# Substitutions in a minibinder against a cytidyltransferase-like protein

The binder covers a surface of helices and loops on a bacterial cytidyltransferase-like domain-containing protein, where hydrophobic side chains lie among lysines and acidic residues. The 93-residue minibinder meets it mainly with four strands.

Target sequence: MNHKEKIKSLDEILQIAAEAKKEGKKIVTTNGSFDLFHAGHIDLLKKAKERGDLLIVGVNSDKSVKEYKKKPGRPIIPDKYRAELLAAIMYVDYVFLFDDLIPNSWLEKIRPDVHANSAEYGTKCVETEVLDQYGGELFLVPKEDIPLSTSLIEEKIKAEK

Starting binder sequence: SEEVKEKAEKAVEEARRAAEENKNDLEKLKERVREIARKYFGVEAKLWEGDYGDYDVLFVIIRIPGGYKLILVFDFDEEGKPVALRYSILIPL

All structures and binding effects here are computed rather than measured, and may be mistaken. Each mutant is compared with the baseline, the best design so far.

## Asp51Pro

Problem: Is there any binding penalty from Asp51Pro?

Solution: None is predicted, and no bonus either. Binder Asp51, on strand 1, only grazes target Glu120 and Tyr121, and proline makes no lasting contact, so there seems little to lose. The baseline stays.

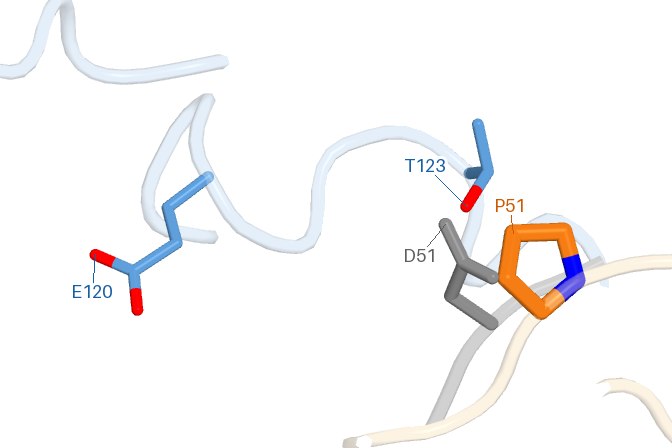
Asp51Pro, with the old side chain in gray, the new one in orange, and target Glu120 and Thr123 in blue. The close-ups each come from a single predicted structure, whose polar contacts are dashed; the description keeps to bonds found in a majority of the models.

## Trp48Tyr

Problem: Is the Trp48Tyr mutant expected to keep, gain or lose binding?

Solution: It is likely to keep it. On strand 1, tryptophan lies against target Lys124 and Val126 and hydrogen-bonds to the Lys124 backbone. Tyrosine rests on target Glu129 instead, suggesting that another aromatic ring can find compensating contact. Trp48 is retained.

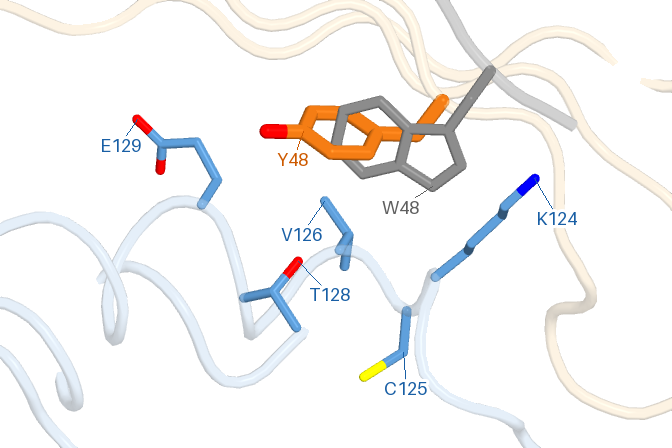
Trp48Tyr with target Lys124, Val126 and Glu129.

## Asp54Tyr

Problem: Would you expect Asp54Tyr to help the binder engage the target?

Solution: No, predicted engagement seems unaffected. This binder loop position gives up a salt bridge to target Lys71 and merely brushes that residue and target Ser151. The bridge appears dispensable, and the baseline is unchanged.

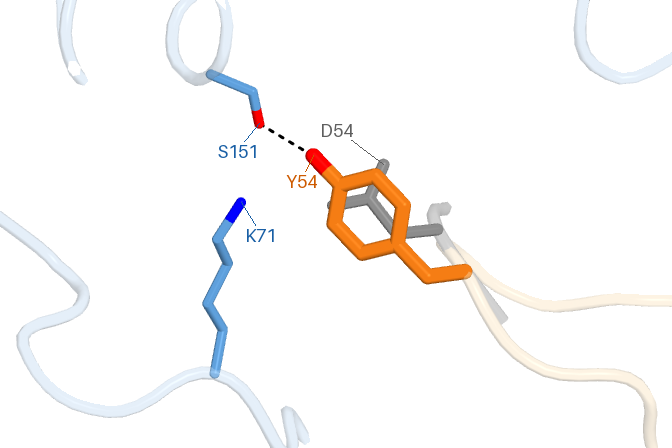
Asp54Tyr with target Lys71 and Ser151.

## Ile61Ala

Problem: Ile61Ala would impair recognition of the target. True?

Solution: Not true; recognition is predicted to improve. Both side chains touch target Glu129 from strand 2. Binder Phe59 gains contact with target Cys125, while binder Tyr55 and Tyr87 lose hydrogen bonds. A smaller residue may let the sheet settle more comfortably, though the contacts do not clearly explain the gain. Ala61 joins the baseline.

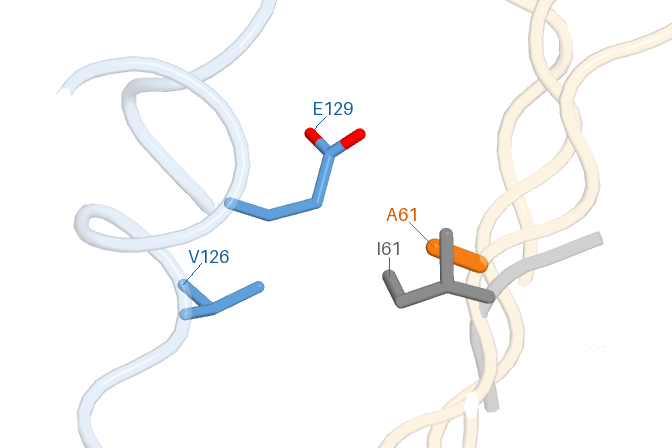
Ile61Ala with target Val126 and Glu129.

## Phe59Met

Problem: How does binding shift, if at all, with Phe59Met?

Solution: Predicted binding shifts downward. Phenylalanine on strand 2 presses against target Cys125 and Val126, whereas methionine reaches only Val126. A flexible chain probably covers this patch less well than a flat ring, and renewed contact between binder Tyr55 and target Lys69 does not compensate. Phe59 stays.

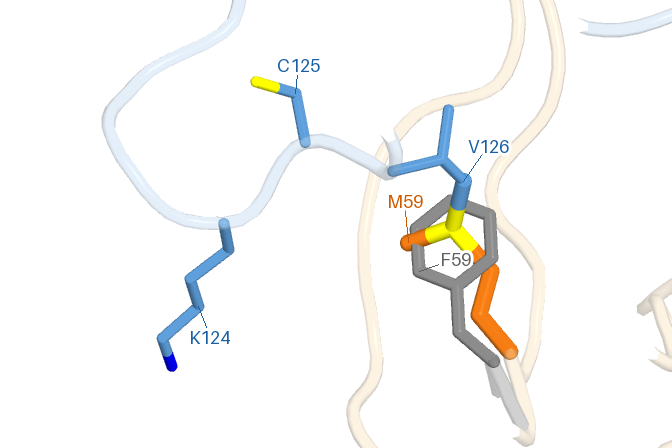
Phe59Met with target Lys124, Cys125 and Val126.

## Asp51Met

Problem: Does Asp51Met make this a weaker binder?

Solution: Not weaker, just about equivalent in the prediction. Like aspartate, methionine only skims target Glu120 and Tyr121, so its hydrophobic length apparently goes unused. It is not carried forward.

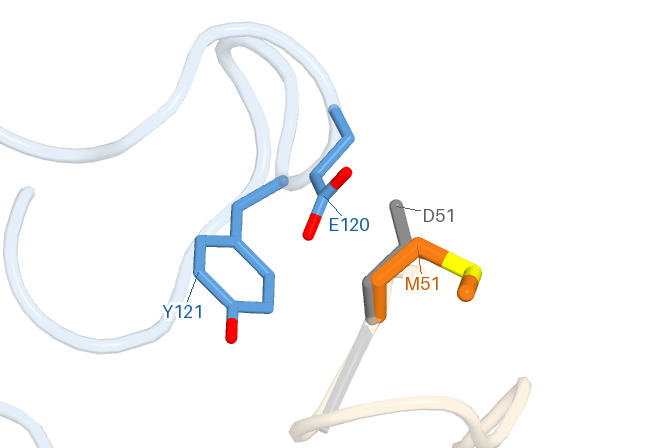
Asp51Met with target Glu120 and Tyr121.

## Trp48Gln

Problem: Does Trp48Gln carry a binding penalty?

Solution: Yes, a large predicted penalty. In the baseline, Trp48 spans target Lys124, Val126 and Glu129 and hydrogen-bonds to the Lys124 backbone. The mutant cannot be placed reliably on the target. Glutamine can also donate a hydrogen bond, so the earlier tolerance of tyrosine suggests that aromatic surface is what matters. Trp48 stays.

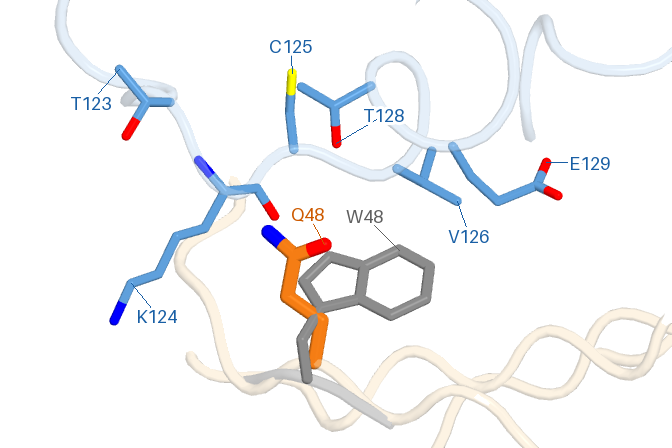
Trp48Gln laid onto the baseline's pose, with target Lys124, Val126 and Glu129.

## Phe59His

Problem: Should the Phe59His mutant keep, gain or lose binding?

Solution: It is expected to lose a great deal. Phenylalanine covers target Cys125 and Val126, but with histidine no trustworthy bound arrangement emerges. A ring alone seems insufficient when it is smaller and more polar. The baseline stands.

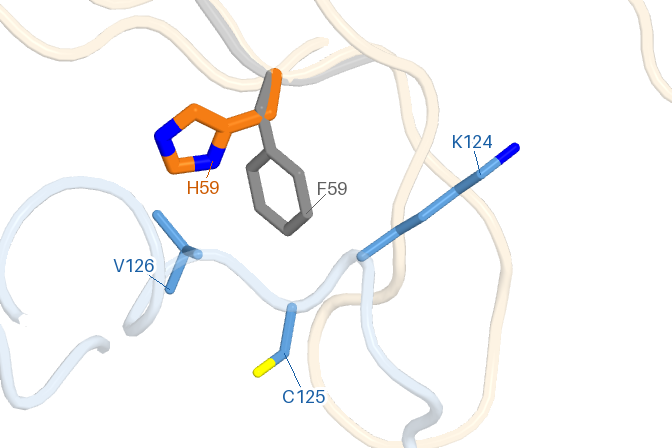
Phe59His laid onto the baseline's pose, with target Lys124, Cys125 and Val126.

## Phe59Glu

Problem: Would Phe59Glu help the binder engage the target?

Solution: No, it is predicted to hinder engagement severely. The mutant's placement is uncertain, but putting a charge against target Cys125 and Val126 would plausibly cost both hydrophobic contact and hydration of the carboxylate. Phe59 is kept.

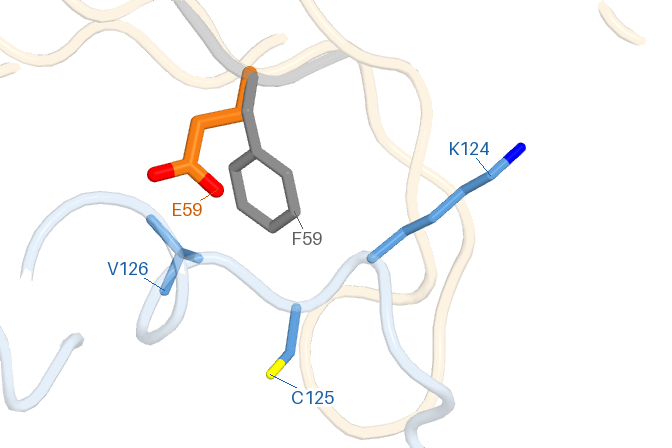
Phe59Glu laid onto the baseline's pose, with target Lys124, Cys125 and Val126.

## Lys69Gln

Problem: Lys69Gln in the binder would impair recognition. True?

Solution: True, modelled recognition is greatly impaired. Binder Lys69, on strand 3, forms salt bridges with target Glu108 and Glu129. Neutral glutamine yields no dependable complex, which suggests that this acidic pair needs a positive partner here. The lysine remains.

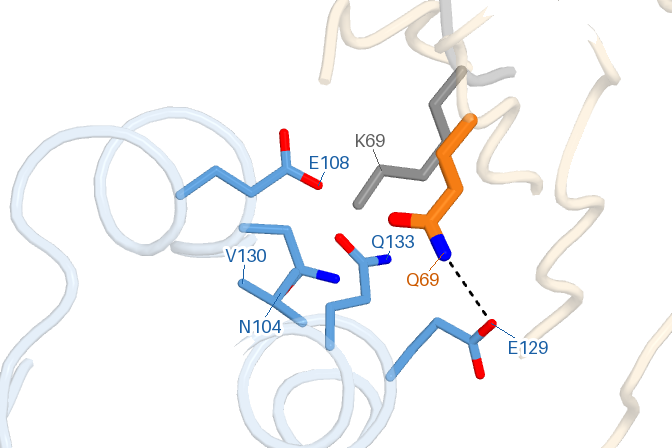
Binder Lys69Gln with target Asn104, Glu108 and Glu129.

## Ile71Met

Problem: Which way, if any, does binding move with Ile71Met?

Solution: Predicted binding moves upward. Both side chains sit against target Ile102 and Asn104 from strand 3, and binder Phe59 loses its contact with target Cys125, so the contacts alone do not explain the gain. Unbranched methionine may fit the same surface more closely. The baseline now carries Ile61Ala/Ile71Met.

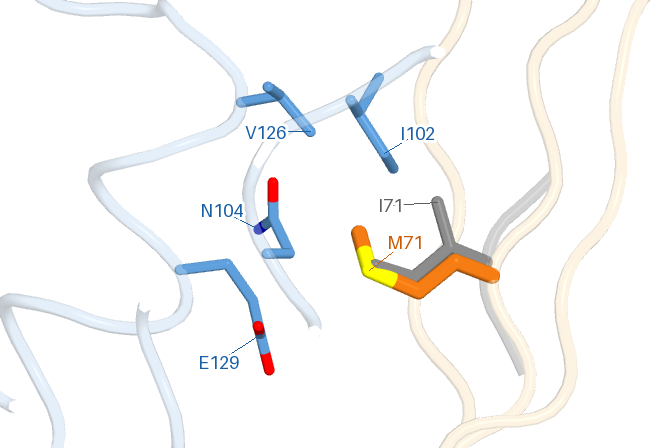
Ile71Met with target Ile102, Asn104, Val126 and Glu129.

## Gly50Glu

Problem: Is the Gly50Glu mutant a weaker binder?

Solution: Yes, it is predicted to be far weaker. Glycine on strand 1 lightly touches target Lys124, and the mutant has no reliable docking position. Glutamate may crowd the target loop or disturb a backbone shape that glycine permits. Gly50 stays.

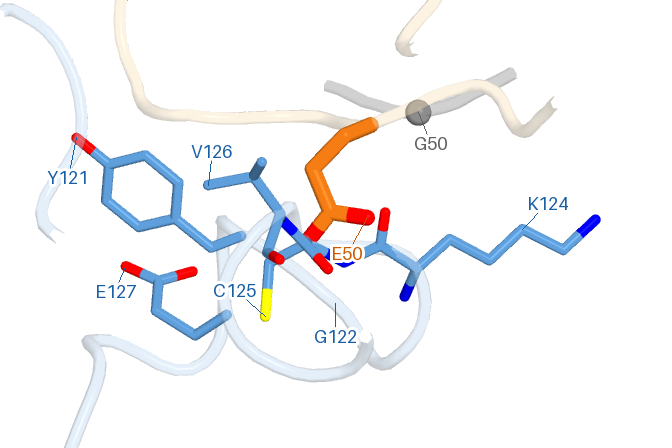
Gly50Glu laid onto the baseline's pose, with target Tyr121, Lys124 and Cys125.

## Asp75Glu

Problem: Any binding penalty from Asp75Glu?

Solution: The prediction shows neither penalty nor bonus. Either acid on strand 3 forms a salt bridge with target Lys70, whose flexibility probably absorbs the extra length. The baseline keeps Asp75.

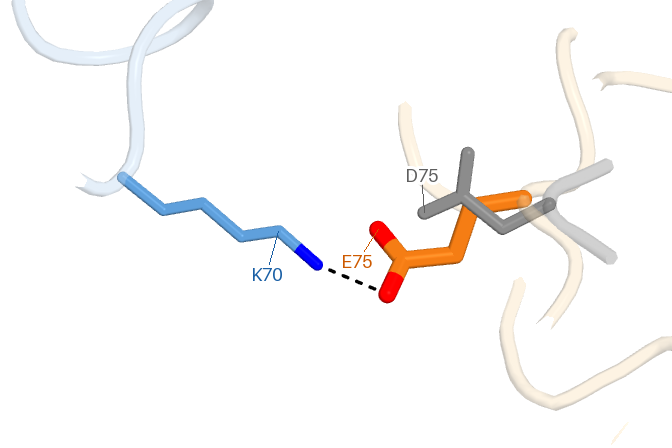
Asp75Glu with target Lys70.

## Met71Leu

Problem: Is Met71Leu expected to keep, gain or lose binding?

Solution: A large loss is expected. Methionine rests on target Ile102 and Asn104, while leucine leaves the bound arrangement in doubt. Isoleucine is also branched and hydrophobic yet supports a complex, so the difficulty may be where leucine branches, farther from the backbone. Met71 is retained.

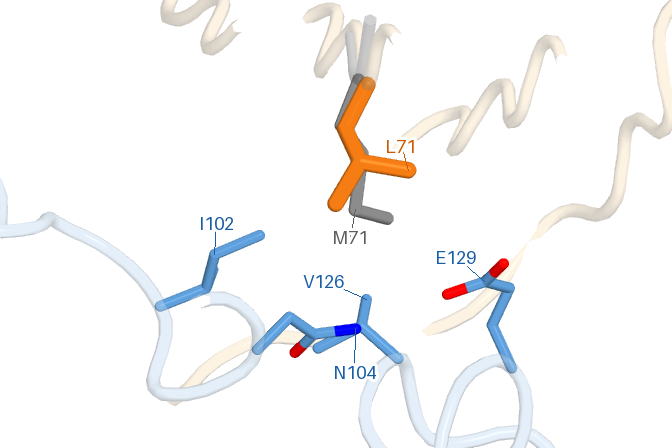
Met71Leu with target Ile102, Asn104, Val126 and Glu129.

## Tyr52Val

Problem: Would you expect Tyr52Val to aid engagement?

Solution: No, computed engagement is about the same. Tyrosine on strand 1 contacts target Leu101 and Ile102 and hydrogen-bonds to the Leu101 backbone. Valine nestles against target Tyr68 and Leu101, which apparently suffices even though binder Asp54 loses its salt bridge. Tyr52 stays.

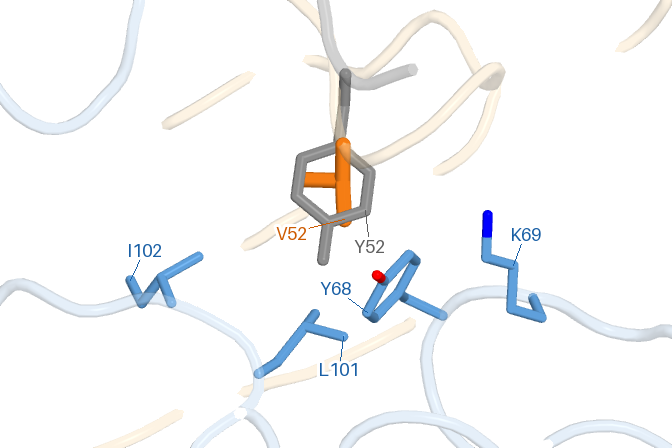
Tyr52Val with target Tyr68, Leu101 and Ile102.

## Asp51Pro with Ile61Ala/Ile71Met

Problem: Asp51Pro would impair recognition by the current baseline. True?

Solution: Not true; predicted recognition improves. Aspartate scarcely reaches target Glu120 and Tyr121, but proline now lies against target Tyr121, Lys124 and Cys125. The same substitution is neutral in the starting design, so Ile61Ala/Ile71Met may position the strand to use the ring, although their separate roles are untested. Pro51 is carried forward.

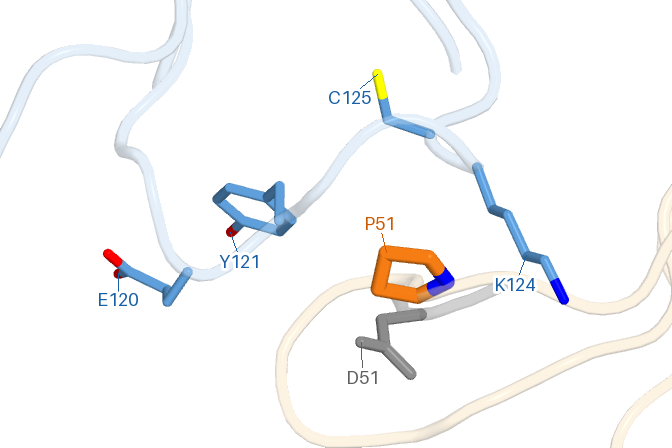
Asp51Pro with target Glu120, Tyr121, Lys124 and Cys125.

## What this target wants from a binder

The best design carries Asp51Pro/Ile61Ala/Ile71Met. It is predicted to bind far better than the start, with a confidently modelled interface.

Final binder sequence: SEEVKEKAEKAVEEARRAAEENKNDLEKLKERVREIARKYFGVEAKLWEGPYGDYDVLFVAIRIPGGYKLMLVFDFDEEGKPVALRYSILIPL

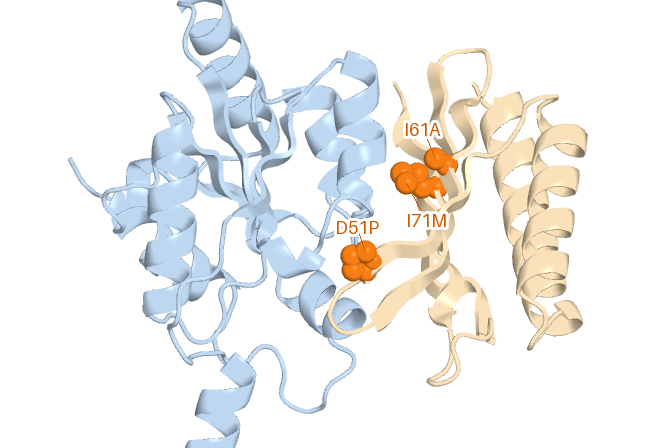
The whole final complex, with the target pale blue, the binder pale orange and side chains that differ from the start as orange spheres.

The predictions favor covering the target's Lys124 to Val126 stretch with an aromatic residue at binder position 48 and phenylalanine at 59, with glycine kept at 50. They favor binder Lys69 opposite target Glu108 and Glu129, a small alanine at binder position 61, and binder Met71 against target Ile102 and Asn104. In that setting, proline at binder position 51 adds contact around target Tyr121.

Binder positions 52, 54 and 75 appear more forgiving, though only an acidic replacement is tested at 75. The binder changes to avoid, by these predictions, are glutamine at 48, glutamate at 50, polar or flexible replacements at 59, loss of the positive charge at 69, and leucine at 71.